# Fitting a helical minibinder to an anti-sigma factor antagonist

This site on a Pseudomonadota anti-sigma factor antagonist poses a problem of mixed chemistry. Its largely helical surface sets greasy side chains among small polar residues and charges, so a binder must cover the former without stranding the latter. All structures and binding effects here came from computational prediction, not measurement.

Target: MNVKLTFKREDRDNQAVLLRVKGDVTIHTSPRLREELKPLFSASMKEVHVALDDVGFMDSSGIATLVEGLQWARMTGGHFVLSGLSENVRDVFELAKLDTVFDIEDSTA

Starting binder: MKKKKKRLKKLESVLDLLAHLGERLEDMREYYKENVGMTPEQEKEWNELYSFLEEQYEEIAEEAEKLKKEIEKEEEE

In silico complex, binder last:
Amino acid sequence: MNVKLTFKREDRDNQAVLLRVKGDVTIHTSPRLREELKPLFSASMKEVHVALDDVGFMDSSGIATLVEGLQWARMTGGHFVLSGLSENVRDVFELAKLDTVFDIEDSTA
Amino acid sequence: MKKKKKRLKKLESVLDLLAHLGERLEDMREYYKENVGMTPEQEKEWNELYSFLEEQYEEIAEEAEKLKKEIEKEEEE
């Protein structure tokens, strides 16, 4: 499968990190998202921000990985923030009311 | 008819998502209980999320069942 999911980590001041994700998150690629995301949650990290501006499609495995991220943050006392949700992903979030559980920002941060 | 079937498929996919989330979260909770430990406040946060997801599942399942019956009634004609 030539589906490519790529990541760019940007460390920031105030114990924060931004992870930019590009490509489709599917059952085949979500393990790579999980591998990149899980190590970001440490006791010294206060905020993990995942920018999804360049993610056009995400299936249930991808969304479940984001919910795992929320819980990793809660276990370490940090904040988990999402941005750049596509209309398709936002539609699923809104139907399940997951938009009320996550801290979601508009894109371009 | 096509609108109702499309809506039903969407509701069913979200139900699958919520069930999958429940399984992933339970595995994760067991890991933390066995290997790290959880504070009472962390336990409370996990219980609140489970309750929230269960509520969404129940609401969506009720809508899906209702819509399925409407589709079946229309197909009998």

The binder began with two helices against the site. Helix 1 ran from target L95 past A64 to W72, while helix 2 stretched from target M75 to K97.

## F52->Y

With F52->Y, predicted binding weakened. The helix 2 phenylalanine had packed against target K97 and V101. Tyrosine kept both and added hydrogen bonds to target T100 and the K97 backbone, but binder E59 lost its salt bridge to K97. The new bonds may not have repaid that loss or the cost of desolvating a hydroxyl.

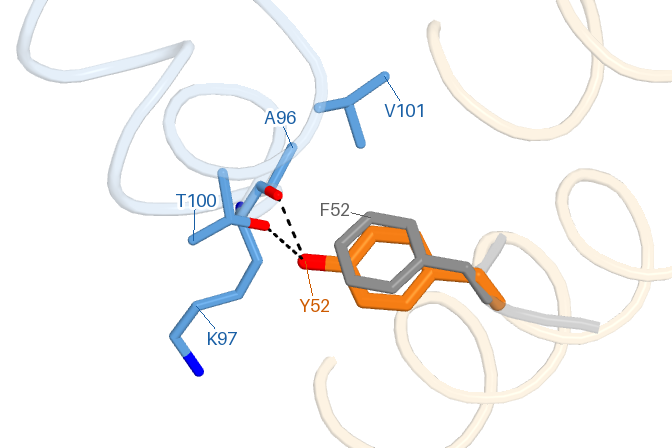
F52->Y beside target K97, T100 and V101, with the old side chain gray, the new one orange and target residues blue. The close-ups each come from a single predicted structure, whose polar contacts are dashed; some don't hold up in repeat predictions, and the text doesn't count them.

## R24->I

Swapping in R24->I gave a stronger predicted binder. In helix 1, arginine had hydrogen-bonded to target T65 and paired with E68, but sat near the like charge of target R34. Isoleucine simply packed on target S60 and A64. Nearby contacts shifted, with binder L17, L18 and L21 gaining target V92, A96 and I63, respectively, while a few others lapsed. Relief of repulsion and a snugger fit plausibly outweighed the lost polar bonds. This became the running best.

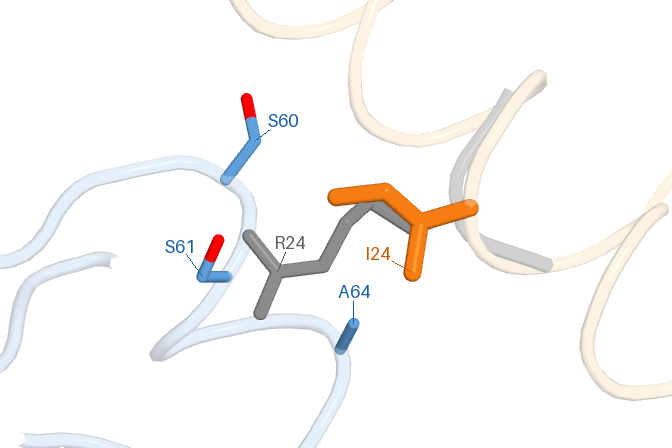
R24->I near target S60, S61 and A64, with the old binder laid onto the new pose.

## I24->R, R29->V, Q56->I and E77->Q

For this binder, I24->R, R29->V, Q56->I and E77->Q hindered predicted binding. Arginine regained target E68 but again approached R34, and the packing just gained by binder L17, L18 and L21 disappeared. Binder positions 29 and 77 had no stable contact, and I56 touched target A96 and K97 as glutamine had. That made the returning arginine the likeliest culprit.

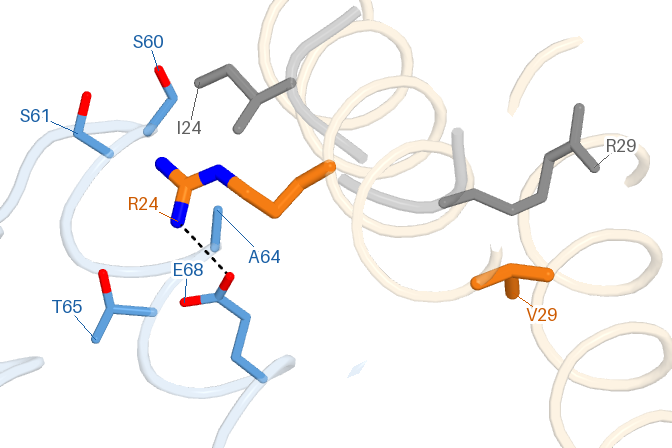
I24->R and R29->V, with target S60, S61, A64, T65 and E68.

## K10->Y, H20->D, E45->L and L49->M

With K10->Y, H20->D, E45->L and L49->M, modelled binding improved. In helix 2, glutamate 45 had only grazed target Q71 and R74, whereas leucine packed on R74 and M75 and hydrogen-bonded to Q71 through its backbone. Binder M49 kept target V67 but dropped V101. In helix 1, Y10 kept target L95 without lysine's salt bridge to D91, and D20 had less contact with target S60 than histidine had.

Leucine covering the greasy parts of target R74 and M75 was an attractive explanation, though it was not isolated. All four mutations were carried into the new running best.

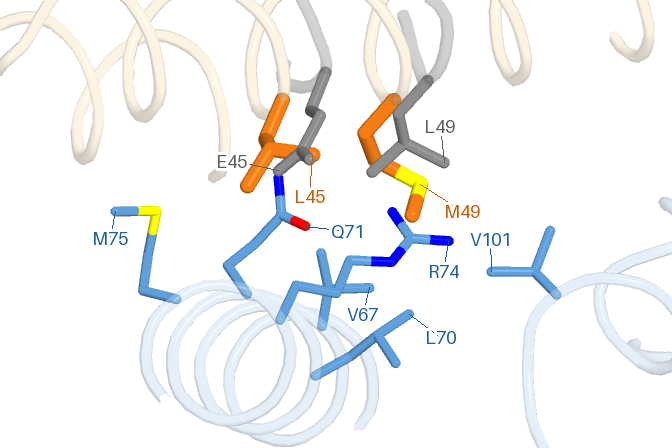
L49->M and E45->L among target V67, Q71, R74, M75 and V101.

## L11->E, L21->Y, Q42->H and M49->F

Swapping in L11->E, L21->Y, Q42->H and M49->F left a far weaker predicted binder, with no reliable pose. Binder L11 had covered target L95, L21 had covered I63 and A64, Q42 had touched M75, and M49 had touched V67. A charge beside leucine or rings in aliphatic slots could each have been responsible.

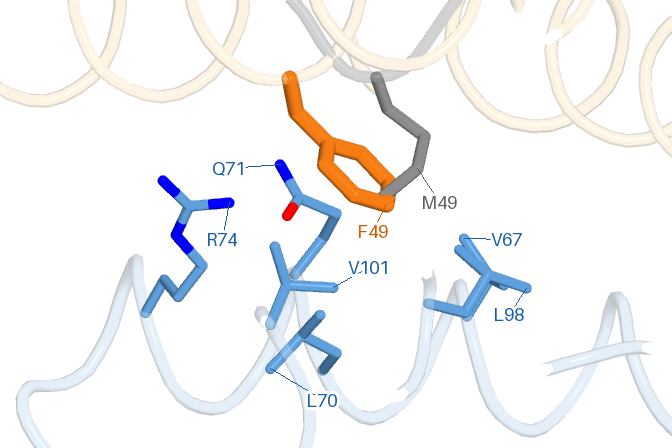
M49->F with target V67, L70, Q71 and V101.

## V14->A, L17->E, L21->E and Y32->I

For this binder, V14->A, L17->E, L21->E and Y32->I hurt predicted binding, and the pose changed. A14 lost target L95. Binder E17 left target I63 and V92 for P31, while E21 left I63 and hydrogen-bonded to S61. Binder I32 traded tyrosine's hydrogen bonds with target R34 and E68 for packing on K97. Carboxylates are costly to bury, which may have driven helix 1 off its hydrophobic track.

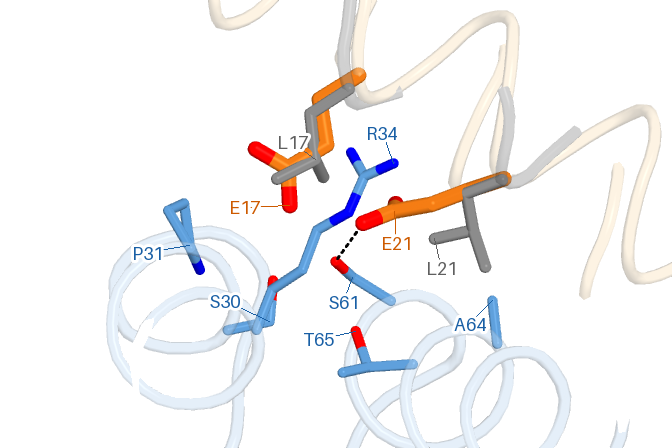
L21->E and L17->E near target P31, S61 and A64, with the old binder laid onto the new pose.

## Y10->K

With Y10->K, predicted binding held steady. Lysine packed on target L95 as tyrosine had and restored the D91 salt bridge, while binder Y32 lost its bond to target R34. Either a ring or lysine's methylenes apparently served here, suggesting that Y10 had contributed little to the earlier gain. The running best kept tyrosine.

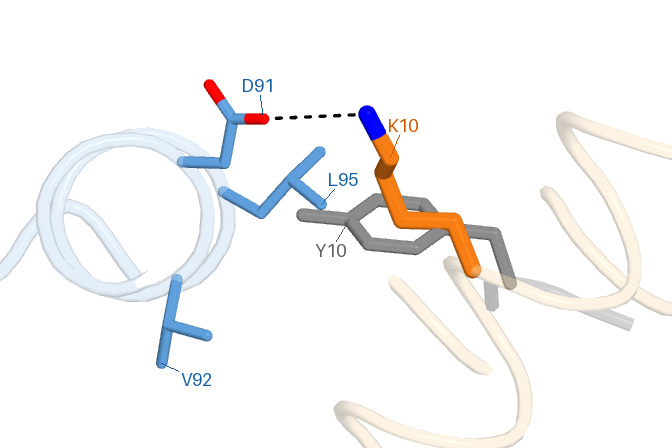
Y10->K beside target D91, V92 and L95.

## M49->Y

Swapping in M49->Y produced a much weaker binder in the prediction. Tyrosine kept target V67 and reached L70, but neighboring binder L45 lost target M75 and its backbone bond to Q71, packing against Q71 instead. The rigid ring probably disturbed the seating of helix 2, so touching more of the target locally did not help.

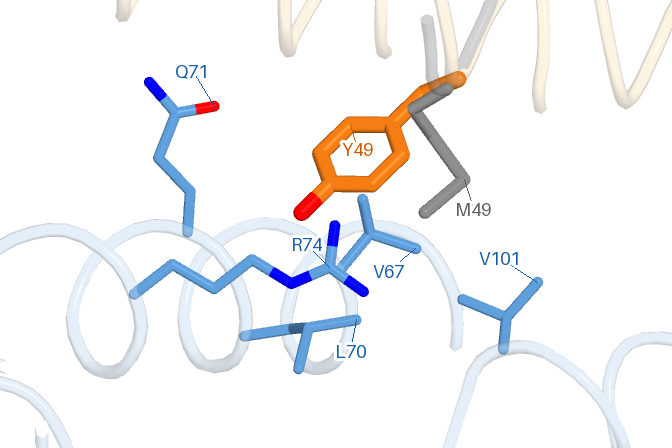
M49->Y among target V67, L70, Q71 and R74.

## D20->L, L25->Y, M28->K and M49->H

For this binder, D20->L, L25->Y, M28->K and M49->H severely hindered predicted binding, and no dependable pose emerged. Binder D20 had only brushed target S60, but L25, M28 and M49 had covered the stretch around target A64, V67 and E68. Rings and a charge may have fitted that stretch poorly. Another ring at binder 49 was suspect, though not separable from the rest.

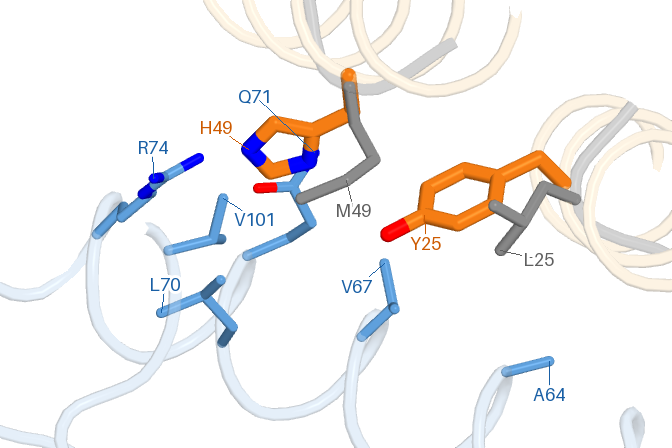
M49->H and L25->Y near target A64, V67 and L70, with the variant laid onto the earlier design's pose.

## L17->I, L21->I, Q42->R and L45->I

With L17->I, L21->I, Q42->R and L45->I, computed binding weakened sharply. Binder positions 21, 42 and 45 kept their partners, but I17 lost target I63 and the backbone bond to S60. Binder I24 slipped off target S60, and L25 and M28 off A64. Isoleucine branches closer to the backbone than leucine and may have shifted helix 1, although these modest changes did not fully explain so large a drop.

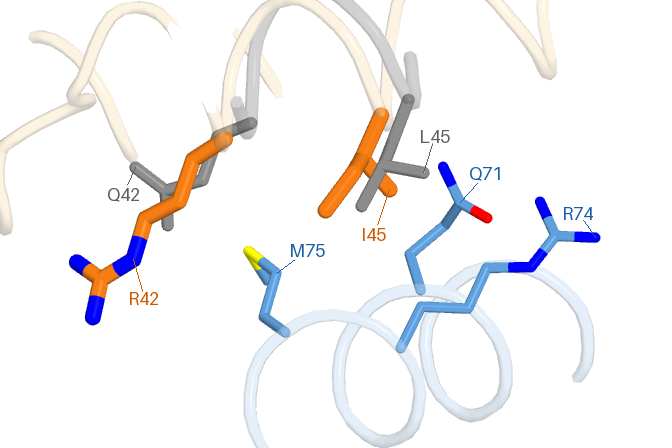
L45->I and Q42->R beside target Q71, R74 and M75.

## L11->F, L21->F, T39->Q and E59->K

Swapping in L11->F, L21->F, T39->Q and E59->K made the expected binding far weaker and left the pose unresolved. The leucines had rested on target L95, I63 and A64, where phenylalanine might have been too bulky. Binder T39, in the loop, had hardly reached target M75. Reversing the charge at binder 59 removed target K97's salt-bridge partner and could have repelled it.

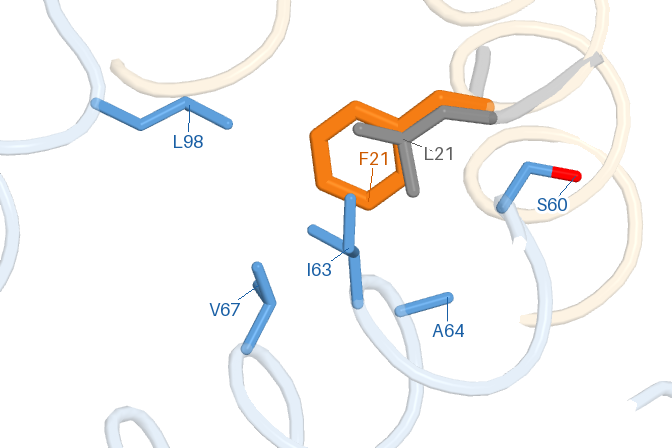
L21->F with target S60, I63, A64 and V67.

## E41->D, L45->E, F52->M and Q56->E

For this binder, E41->D, L45->E, F52->M and Q56->E were predicted to hinder binding greatly. The shorter D41 no longer reached target M75. Binder E45 formed a salt bridge with target R74 but gave up M75 and the backbone bond to Q71. Binder M52 and E56 kept their predecessors' partners, while L11 lost target L95. Thinner coverage of target M75 may have mattered, and the new ion pair did not rescue the design.

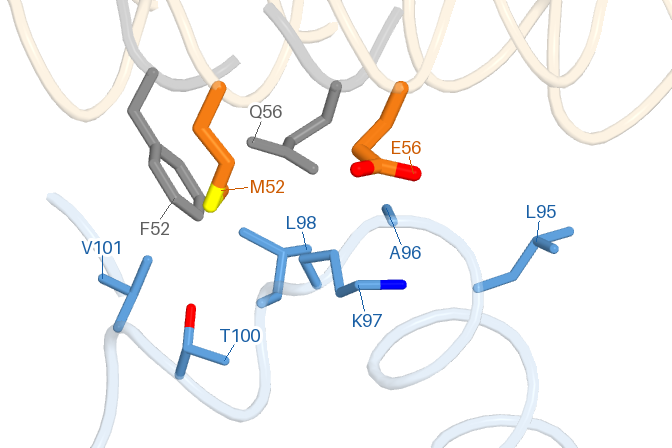
F52->M and Q56->E near target A96, K97 and V101.

## L18->E, Y32->M, E41->D and Q42->E

With L18->E, Y32->M, E41->D and Q42->E, predicted binding fell steeply, and no trustworthy pose was found. Binder L18 had packed on target A96, an unwelcoming neighbor for a carboxylate. Methionine could not reproduce Y32's hydrogen bonds to target R34 and E68, and both remaining mutations altered residues lying on target M75. The blame could not be divided.

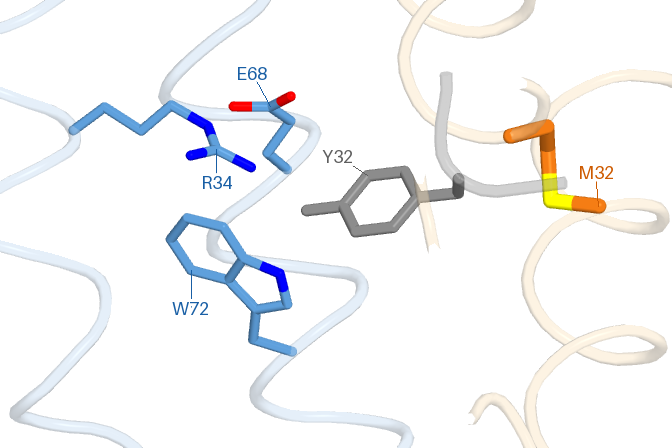
Y32->M beside target R34, E68 and W72.

## L17->N

Swapping in L17->N yielded a weaker predicted binder. Asparagine retained the backbone bond to target S60 and contact with V92 but lost I63. Binder F52 and L53 picked up target L98, without making up the difference. A polar amide was presumably a poor cover for this hydrophobic spot.

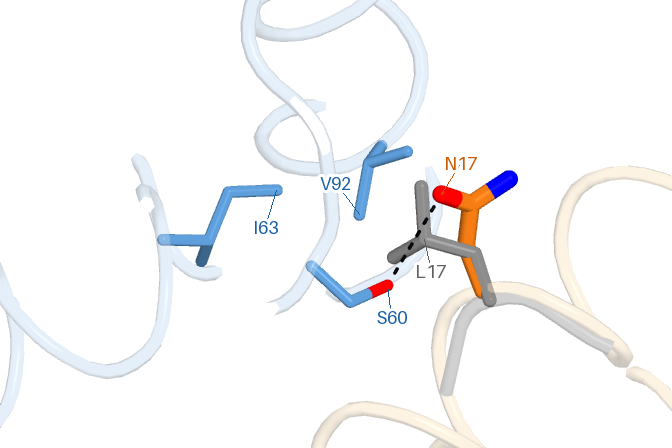
L17->N among target S60, I63 and V92.

## L17->H

For this binder, L17->H hindered modelled binding. Histidine kept the backbone bond and added a side-chain hydrogen bond to target S60, yet lost both I63 and V92. Every replacement at binder 17 had lost target I63, suggesting that leucine's nonpolar reach mattered more than polar bonding.

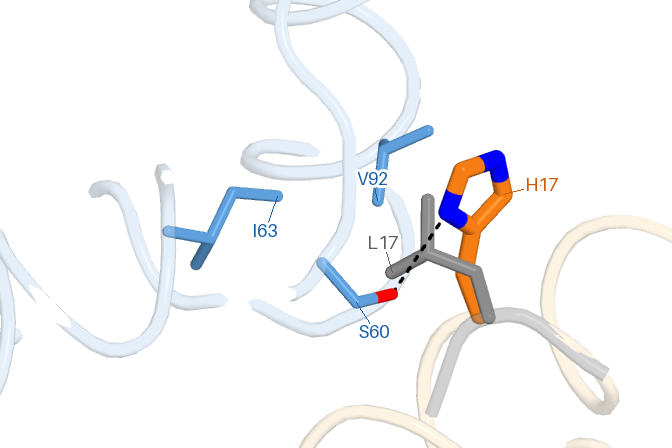
L17->H among target S60, I63 and V92.

## D16->P, F52->H, E54->V and Q56->M

With D16->P, F52->H, E54->V and Q56->M, predicted binding weakened greatly. Binder H52 kept target K97 and V101 and bonded to the A96 backbone, while M56 kept glutamine's partners. Binder 16 and 54 made no lasting contact, but proline could have distorted helix 1. Consistent with a wider disturbance, binder L17 lost target I63, and E41 and L45 lost M75.

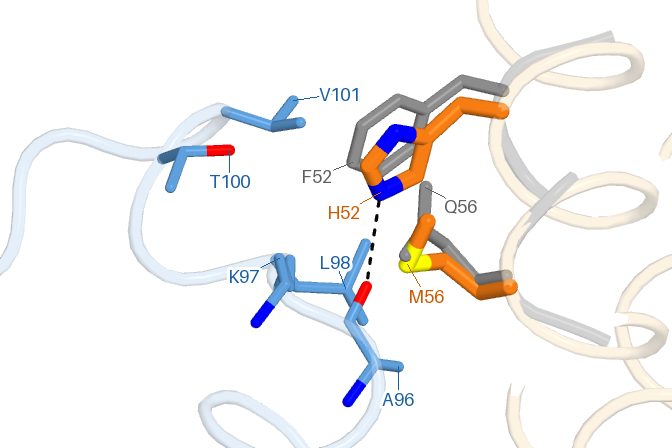
F52->H and Q56->M near target A96, K97 and V101.

## Y10->F

Swapping in Y10->F left an about equally good predicted binder. Phenylalanine kept target L95 and also touched D91 and V92, while binder E41 lost target M75. The hydroxyl seemed dispensable, and the running best stayed unchanged.

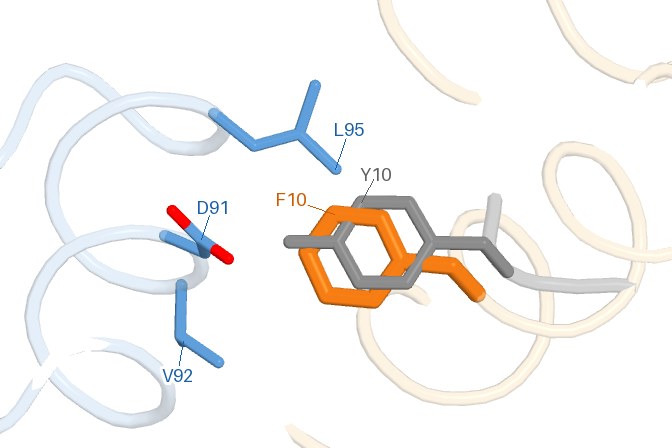
Y10->F beside target D91, V92 and L95.

## What this target wants

The overall best design carried K10->Y, H20->D, R24->I, E45->L and L49->M. It was predicted to bind better than the start, with a confidently modelled interface.

Final binder: MKKKKKRLKYLESVLDLLADLGEILEDMREYYKENVGMTPEQEKLWNEMYSFLEEQYEEIAEEAEKLKKEIEKEEEE

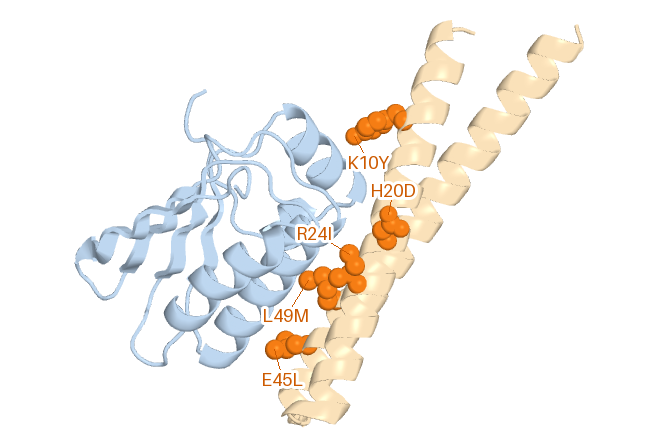
The final complex, with the target pale blue, the binder pale orange and side chains differing from the start as orange spheres.

On helix 1, the predictions favored an aliphatic stripe, with binder L17 on target I63 and V92, and I24 rather than arginine over target S60, S61 and A64. Binder L11, V14, L18, L21, L25 and M28 completed the stripe, and Y32 bonded to target R34 and E68, though these were only changed in groups. Binder 10 accepted lysine, tyrosine or phenylalanine against target L95.

On helix 2, they favored flexible methionine over tyrosine at binder 49 against target V67, and phenylalanine over tyrosine at 52 against target K97 and V101. Less directly, they supported binder L45 on target R74 and M75, and an acid at binder 59 facing target K97.

The predictions argued against polar residues at binder 17, positive charge at 24 and rings at 49. More tentatively, they disfavored acids or bulky rings in the aliphatic stripe and proline within helix 1. Extra hydrogen bonds or salt bridges generally did not pay when they displaced nonpolar packing.